# Redesigning a nanobody against a Halodesulfovibrio anti-sigma factor

The target was an anti-sigma regulatory factor (a Ser/Thr protein kinase) from Halodesulfovibrio, possibly just one domain of it.

Target sequence: MKLIADVEKLTKVFSYIENVLTEEEVVLVPKIKLVAEELFVNVAMHVKDTEDKTVEIELSAVEDEDNTWKLTFIDNGPVYNPLEEAKEPDLDAGVEERVIGGLGVHLIKHMTDRQYYERTPTEKNVLQIFFKK

Starting nanobody, numbered sequentially: QVQLQESGGGLVQAGDSLRLSCAASGRTLSNYLTGWFRQAPGKEREFVAASFVSPTYADSVKGRFTISRNNAKNTVYLQMNSLKPEDTAVYYCVAEKPNVGSRRENADDYDYWGQGTQVTVSS

The two are predicted to dock like this:
């Protein structure tokens, strides 16, 4: 599905996830929604100044890989890899705060099978998250 | 579980072109990072090219080599143009499941390797 990268669209993202997964995969719904929320919000923040600020979201079963689902994000924003680990906070720097997205990335890496990011020559960010049941 | 079989190697002259093919069996490659490494005698394995969403190339082959795939045939290709004697090597097809911790240029990150095909470029 393709939407404007706006946090108001989260309910559409959640409905999409619920509609794609069958009854047998319902145990994955909470995990996929949690990861999708974190990533969608981060993408929305990074494309907010882009004129067409859109994101494509796809959830599909991985062919030839049992019990594995792939969540794909494609955006047209500036180069941004949400999977980069946060640097340690510098407590001597005064106003600099801990990067919250960095803590969320660590949780995503623990909750999911594998993660992949690529910046394409067509100026797209492609982000893929793999879930096992 | 993935088996990779290279073909298309041979003896050519400098400036010639050659196309390598890598047929996969056991699983489809549509969700795999695929690529090519090469090894000249007495040298370490060297990254040539890899692709998942988009391709990357070693600097030594950029503009001369093109990686592509046909998912319907479960086959990866390496088009090699303007071949040089220094391209002489055994060429290996490789595959892995993409992951954030993996590096395309690191041979140790690839789970599956073909047996290799010899490319010899004479001056």
């Amino acid at each position: 599905m393709k939407l404007i990268a706006d946090v108001e669209k989260l309910t559409k993202v959640f409905s999409y996830i619920e509609n794609v997964l069958t009854e047998e995969e319902v145990v994955l719904v909470p995990k996929i929604k949690l990861v999708a929320e974190e990533l969608f919000v981060n993408v929305a923040m990074h494309v907010k100044d882009t004129e067409d600020k859109t994101v494509e979201i796809e959830l599909s079963a991985v062919e030839d890989e049992d019990n594995t689902w792939k969540l794909t994000f494609i955006d047209n924003g500036p180069v941004y890899n949400p999977l980069e680990e946060a640097k340690e906070p510098d407590l001597d720097a005064g106003v600099e705060e801990r990067v919250i997205g960095g803590l969320g990335v660590h949780l995503i890496k623990h909750m999911t099978d594998r993660q992949y990011y690529e910046r394409t020559p067509t100026e797209k960010n492609v982000l893929q998250i793999f879930f096992k049941k | 579980q993935v088996q990779l079989q290279e073909s298309g190697g041979g003896l050519v002259q400098a400036g010639d072109s050659l196309r390598l093919s890598c047929a996969a069996s056991g699983r489809t490659l549509s969700n795999y990072l695929t690529g090519w490494f090469r090894q000249a005698p007495g040298k370490e394995r060297e990254f040539v090219a890899a692709s998942f969403v988009s391709p990357t190339y070693a600097d030594s082959v950029k503009g001369r080599f093109t990686i592509s795939r046909n998912n319907a045939k479960n086959t990866v290709y390496l088009q090699m143009n303007s071949l040089k004697p220094e391209d002489t090597a055994v060429y290996y097809c490789v595959a892995e499941k993409p992951n954030v911790g993996s590096r395309r240029e690191n041979a140790d990150d690839y789970d599956y390797w073909g047996q290799g095909t010899q490319v010899t470029v004479s001056s």

Every structure and outcome here was computed, and none was measured.

## Round 1: Val53→Ile and Val100→Leu

The starting nanobody had no reliable placement on the target, so neither Val53 (CDR2) nor Val100 (CDR3) had identifiable partners. Predicted affinity increased greatly, and this variant became the running best.

Ile53 lay against target Tyr116, Glu118 and Val126, its backbone hydrogen-bonding to Glu118. Leu100 touched target Leu83, Gln115 and Tyr116 and formed a backbone-to-backbone hydrogen bond with Gln115. Larger hydrophobic side chains may have covered these strands better, though either change could have been responsible.

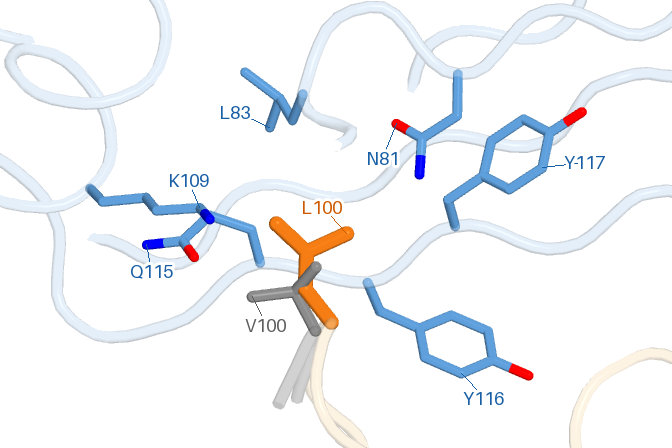
Val100→Leu near target Leu83, Gln115 and Tyr116, with the old side chain gray, the new one orange and target residues blue. Here and below, any dashes link polar atoms that lie close in one sampled model; the description keeps to bonds found in a majority of the models.

## Round 2: Phe52→Leu and Ser54→Asn

In CDR2, Phe52 rested on target Tyr116 and Gln128, while Ser54 hydrogen-bonded to Glu118 and touched Pro121. The pair was predicted to destabilize the complex severely. No convincing binding mode remained, perhaps because leucine lacked the flat ring or asparagine could not reproduce serine's compact bonding geometry.

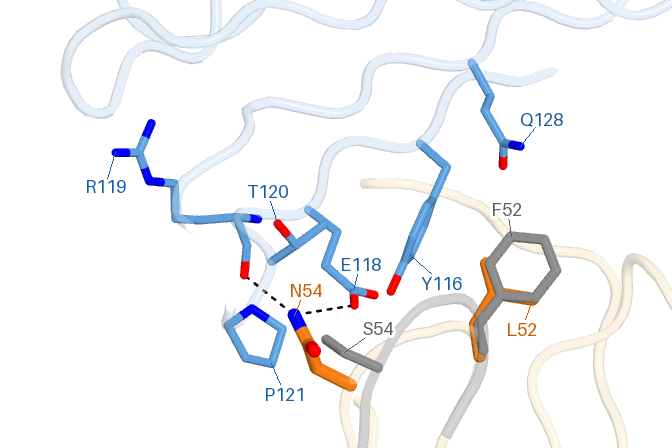
Phe52→Leu and Ser54→Asn near target Tyr116, Glu118, Pro121 and Gln128.

## Round 3: Ser30→Arg and Ser54→Lys

Ser30 in CDR1 only grazed target Glu63, whereas Ser54 bonded to Glu118. These changes were expected to hurt badly, and the placement became uncertain. Positive charges might seem suited to glutamates, but long, flexible side chains need not fit where serine did.

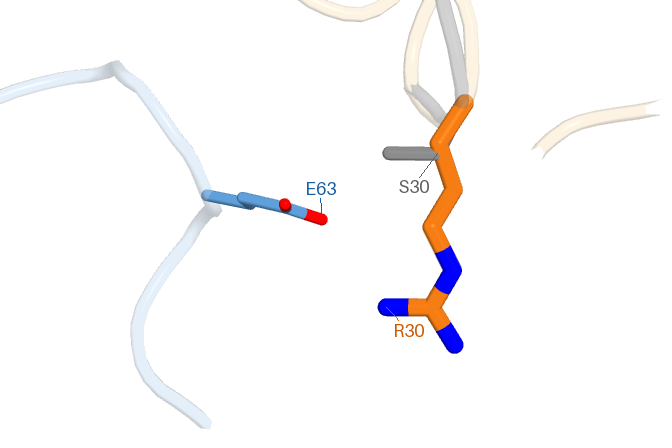
Ser30→Arg beside target Glu63, with the variant laid onto the earlier design's pose.

## Round 4: Ser30→Thr and Pro98→Tyr

Ser30 sat at the fringe by target Glu63, and CDR3's Pro98 leaned on target Tyr116. Predicted affinity decreased sharply, with no dependable model of the complex. Losing proline's rigidity may have reshaped the loop, although the threonine could also have contributed.

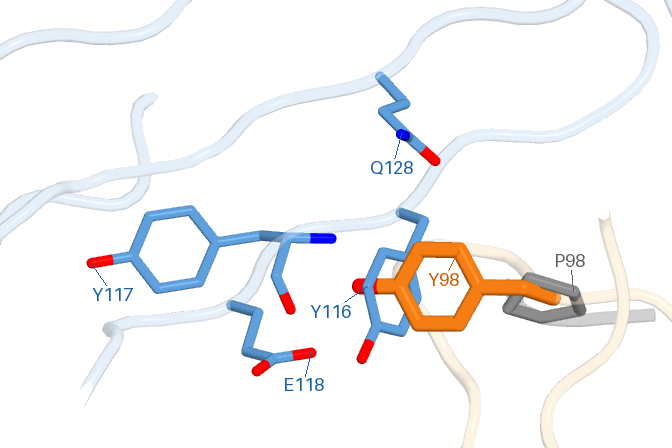
Pro98→Tyr near target Tyr116 and Glu118, with the variant superimposed on the earlier design's pose.

## Round 5: Lys97→Leu and Leu100→Ile

CDR3's Lys97 formed a salt bridge with target Glu65 while lying against the like-charged Arg114. Leu100 touched target Leu83, Gln115 and Tyr116. The changes were predicted to destabilize the complex strongly, leaving its arrangement unresolved. Leucine could not form the salt bridge, and isoleucine's branch near the backbone may have fitted poorly.

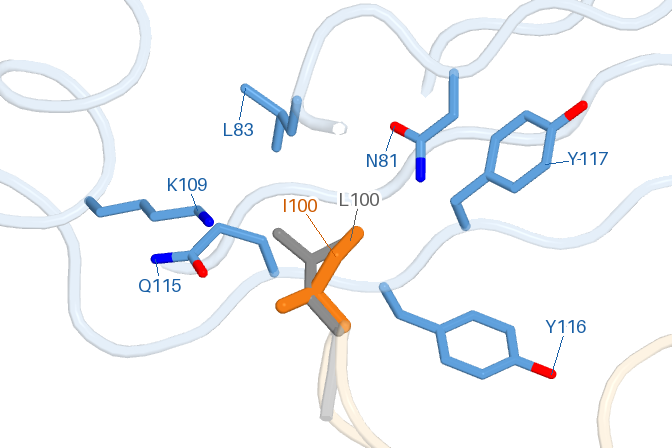
Leu100→Ile near target Leu83, Gln115 and Tyr116.

## Round 6: Arg27→Lys and Leu100→Ile

Arg27 in CDR1 lay against target Asp64 and hydrogen-bonded to its backbone; Leu100 spanned target Leu83, Gln115 and Tyr116. Predicted affinity decreased.

Both replacements kept their hydrogen bonds, but Lys27 lost the close fit to Asp64, and Ile100 nestled against Leu83 alone. Reduced surface contact at either site could explain the decline.

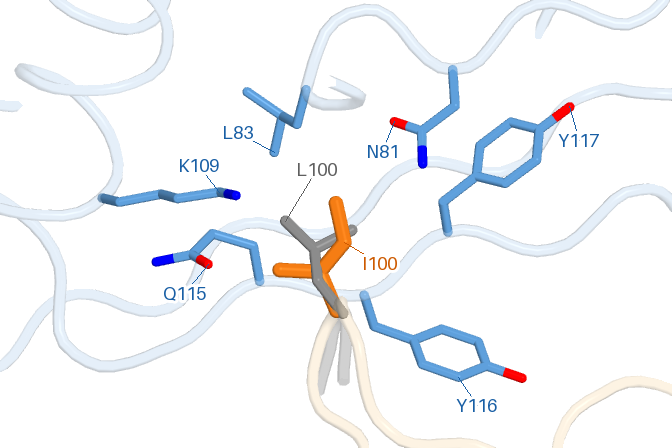
Leu100→Ile with target Leu83, Gln115 and Tyr116 alongside.

## Round 7: Thr28→Glu and Ile53→Thr

Thr28 in CDR1 touched target Glu63, and its backbone bonded to Asp64. Ile53 covered target Tyr116, Glu118 and Val126. The combination was expected to hurt greatly, and the nanobody no longer docked reliably. Glutamate may have been repelled by the acidic loop, while threonine offered less hydrophobic surface.

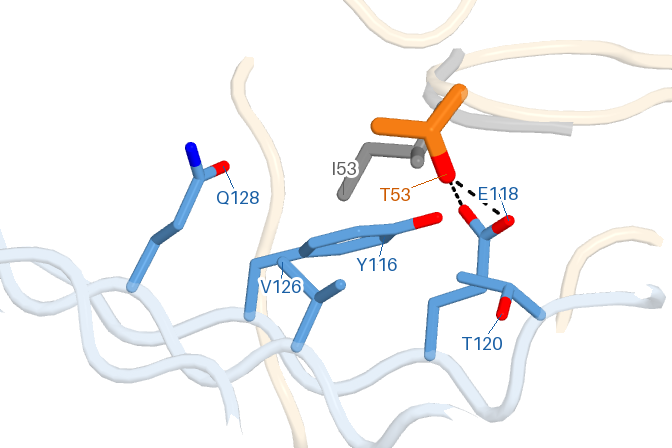
Ile53→Thr near target Tyr116, Glu118 and Val126.

## Round 8: Thr28→Tyr and Lys97→Tyr

Thr28 met target Glu63 and Asp64, and Lys97 paired with Glu65 beside Arg114. Predicted affinity decreased steeply. Without a trustworthy placement, crowding by the rings and loss of the charge pair were both plausible causes.

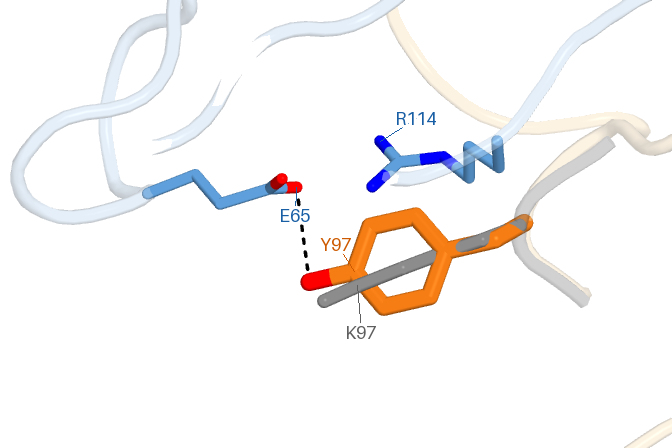
Lys97→Tyr beside target Glu65 and Arg114.

## Round 9: Phe52→Met and Ile53→Leu

These CDR2 neighbours both touched target Tyr116, with Phe52 also reaching Gln128 and Ile53 reaching Glu118 and Val126. The swap was predicted to destabilize the complex drastically, and no clear binding mode emerged. Both replacements were hydrophobic, suggesting that shape mattered here too.

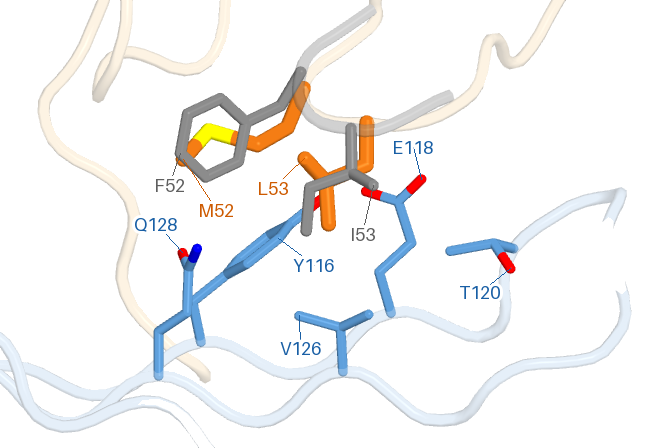
Phe52→Met and Ile53→Leu near target Tyr116, Val126 and Gln128.

## Round 10: Ser54→Met and Leu100→Thr

Ser54 bonded to target Glu118, and Leu100 lay over target Leu83, Gln115 and Tyr116. This pair was expected to hurt severely, leaving the docking uncertain. Methionine lacked serine's hydroxyl, and threonine's early branch, like isoleucine's, may have sat awkwardly at position 100.

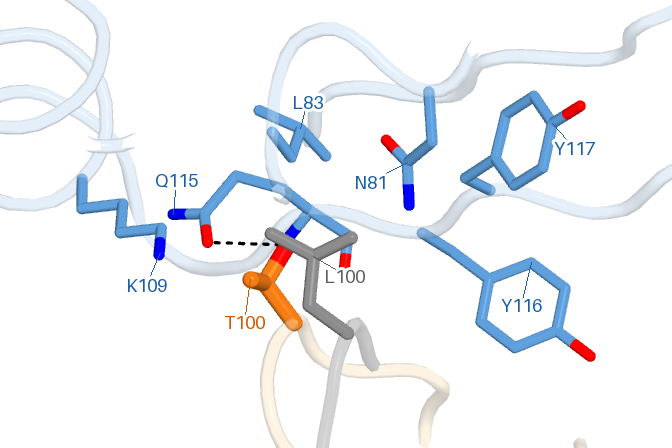
Leu100→Thr near target Leu83, Gln115 and Tyr116.

## Round 11: Phe52→Leu and Asn99→Asp

Phe52 contacted target Tyr116 and Gln128, while CDR3's Asn99 only brushed Gln115 and Tyr116. Predicted affinity decreased.

Leu52 kept Tyr116 but lost Gln128, and Asp99 remained peripheral. CDR1 also lost contacts with target Val62, Glu63 and Asp64, so the nanobody may have shifted. Since Leu52 allowed a defined complex here, Asn54 probably contributed to round 2's larger decline.

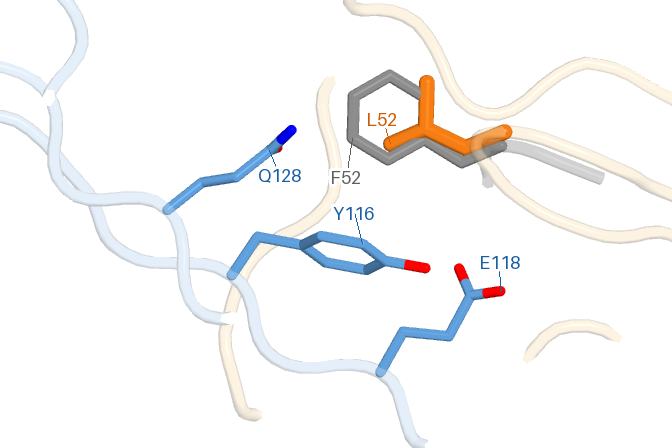
Phe52→Leu near target Tyr116 and Gln128.

## Round 12: Leu100→Met and Arg104→Tyr

Leu100 touched target Leu83, Gln115 and Tyr116. Further along CDR3, Arg104 hydrogen-bonded to Tyr116 and formed a salt bridge with Glu118. The changes were predicted to destabilize the complex greatly, and no reliable placement survived. Removing arginine's charge was a plausible cause, though methionine's part was unknown.

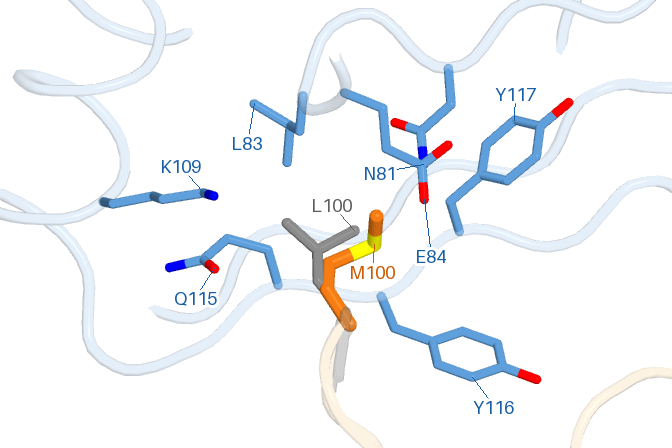
Leu100→Met near target Leu83, Gln115 and Tyr116.

## Round 13: Phe52→Tyr and Asn99→Ser

Phe52 rested on target Tyr116 and Gln128, and Asn99 skimmed Gln115 and Tyr116. Predicted affinity increased, making this the running best.

Tyr52 preserved the ring contacts and added a hydrogen bond to Gln128, while Ser99 stayed marginal. The new hydroxyl on the ring was the likelier explanation, although neither change was tested alone.

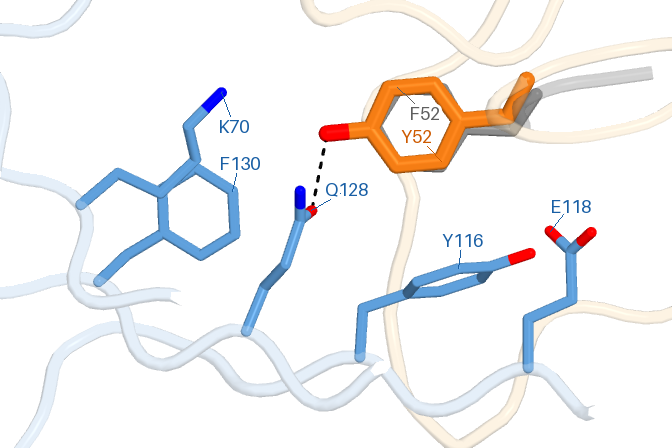
Phe52→Tyr near target Lys70, Tyr116 and Gln128.

## Round 14: Thr28→Ser and Gly101→Thr

Thr28 lay against target Glu63 and Asp64, its backbone bonded to the latter. Gly101 in CDR3 had no consistent partner. Predicted affinity was essentially unchanged, and the running best stood.

Ser28 kept the backbone bond and traded its snug contact with Asp64 for a hydrogen bond to Glu63, perhaps an even exchange. Thr101 also found no steady partner.

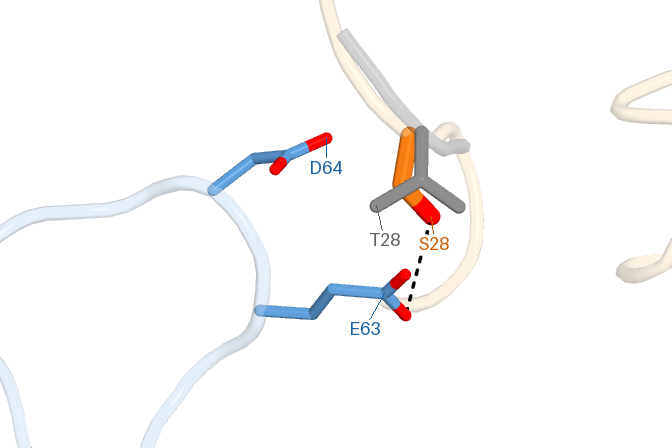
Thr28→Ser beside target Glu63 and Asp64.

## Round 15: Thr28→Ser and Lys97→Leu

Thr28 touched target Glu63 and Asp64, while Lys97 paired with Glu65 and lay against Arg114. The combination was expected to hurt.

Ser28 held on to Asp64 but not Glu63. Leu97 still touched Arg114, without the salt bridge. Because Ser28 had been tolerated in round 14, losing the Glu65 pairing probably outweighed any relief from repulsion by Arg114.

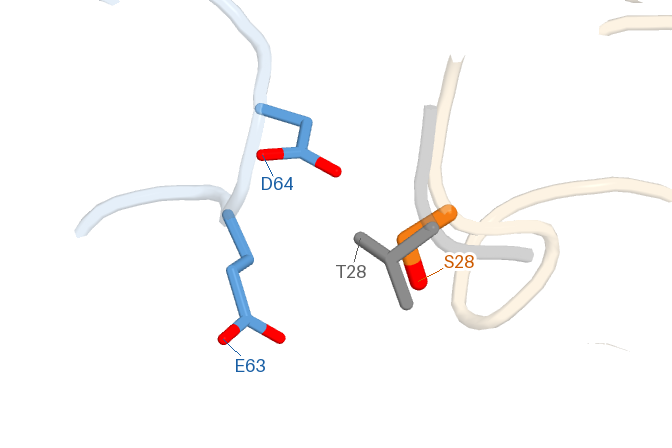
Thr28→Ser next to target Glu63 and Asp64.

## Round 16: Ser54→Asp and Arg104→Ile

Ser54 and Arg104 both engaged target Glu118, through hydrogen bonds and a salt bridge respectively. Predicted affinity decreased dramatically, and the complex became poorly defined. Adding a negative charge near that glutamate while removing its positive partner likely made the site repulsive.

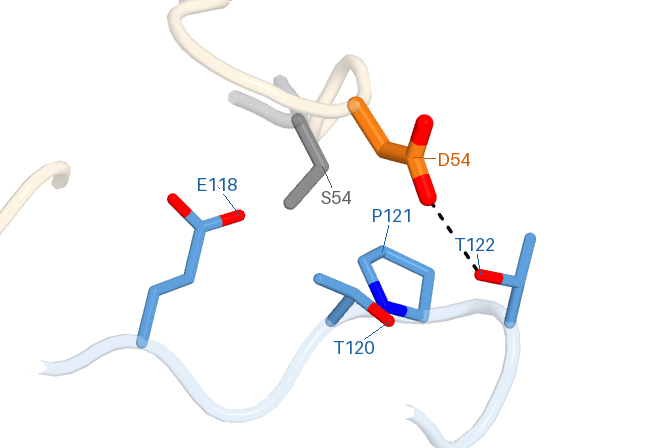
Ser54→Asp near target Glu118 and Pro121.

## Round 17: Thr28→Asn and Leu100→Ser

Thr28 contacted target Glu63 and Asp64, and Leu100 covered target Leu83, Gln115 and Tyr116. The pair was expected to make little difference, and was not kept.

Asn28 retained only the backbone bond to Asp64. Ser100 gave up leucine's hydrophobic contacts but kept the backbone bond to Gln115 and added a side-chain bond to that residue's backbone. Binder Pro98 gained a backbone bond to target Arg114, while Ile53 lost touch with Tyr116. New hydrogen bonds may have offset the lost contacts, so position 100 apparently did not require a hydrophobic residue.

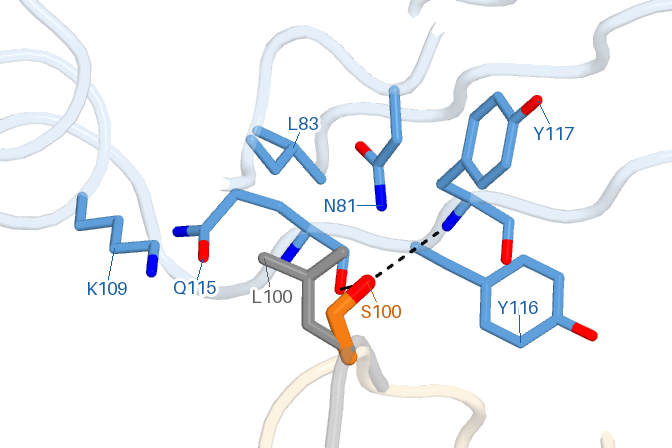
Leu100→Ser near target Leu83, Gln115 and Tyr116.

## Round 18: Tyr52→Trp and Ser99→Arg

Tyr52 lay on target Tyr116 and Gln128, hydrogen-bonding to the latter, and Ser99 only grazed Gln115 and Tyr116. These changes were predicted to destabilize the complex.

Trp52 kept tyrosine's contacts and Arg99 remained peripheral, so local contacts did not explain the decline. Elsewhere, binder Asn31 switched its hydrogen bond from target Lys70 to Glu63's backbone, and Ile53 lost Tyr116. The added bulk may have displaced these residues.

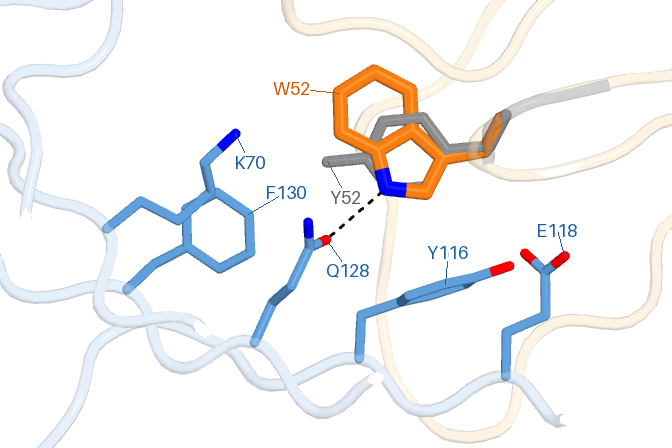
Tyr52→Trp near target Lys70, Tyr116 and Gln128.

## What the predictions favor

The best design came from round 13 and carried Phe52→Tyr, Val53→Ile, Asn99→Ser and Val100→Leu. Its predicted affinity was far above the start's, though the modelled interface was only moderately certain.

Final sequence: QVQLQESGGGLVQAGDSLRLSCAASGRTLSNYLTGWFRQAPGKEREFVAASYISPTYADSVKGRFTISRNNAKNTVYLQMNSLKPEDTAVYYCVAEKPSLGSRRENADDYDYWGQGTQVTVSS

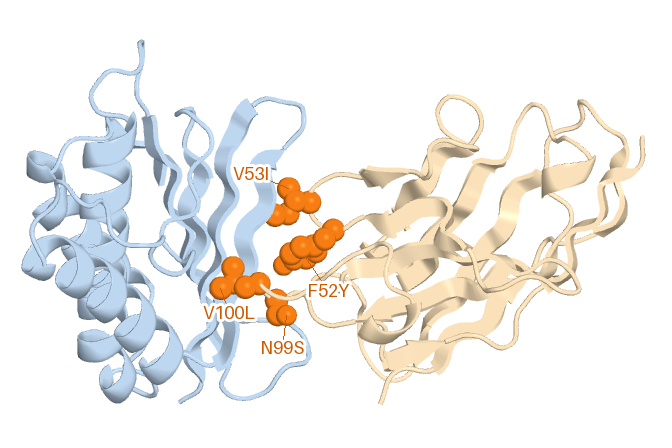
The final complex, with the target pale blue, the binder pale orange and side chains that differ from the start as orange spheres.

Changes always came in pairs, so preferences at single positions are inferences. The predictions favor a binder that covers the target's strand around Tyr116 and Glu118. In CDR2, that means a medium-sized aromatic ring at 52, preferably tyrosine bonding to Gln128, isoleucine at 53 against Val126, and a small serine at 54 bonding to Glu118.

In CDR3, they favor positive charges at 97 and 104 for target Glu65 and Glu118, and proline at 98 against Tyr116. Position 100 should keep its backbone bond to Gln115, with leucine supplying hydrophobic contact or possibly serine supplying a hydrogen bond. In CDR1, Arg27 and a small polar residue at 28 suit the acidic Glu63–Asp64 loop, while Asn31 meets target Val62 and Lys70. Binder positions 99 and 101 offer little direct contact.

The predictions argue against enlarging Ser54, removing either salt bridge, placing acidic residues beside the target's glutamates, or putting a side chain that branches near the backbone at 100. Even similar hydrophobic residues should not be assumed interchangeable at 52 and 53.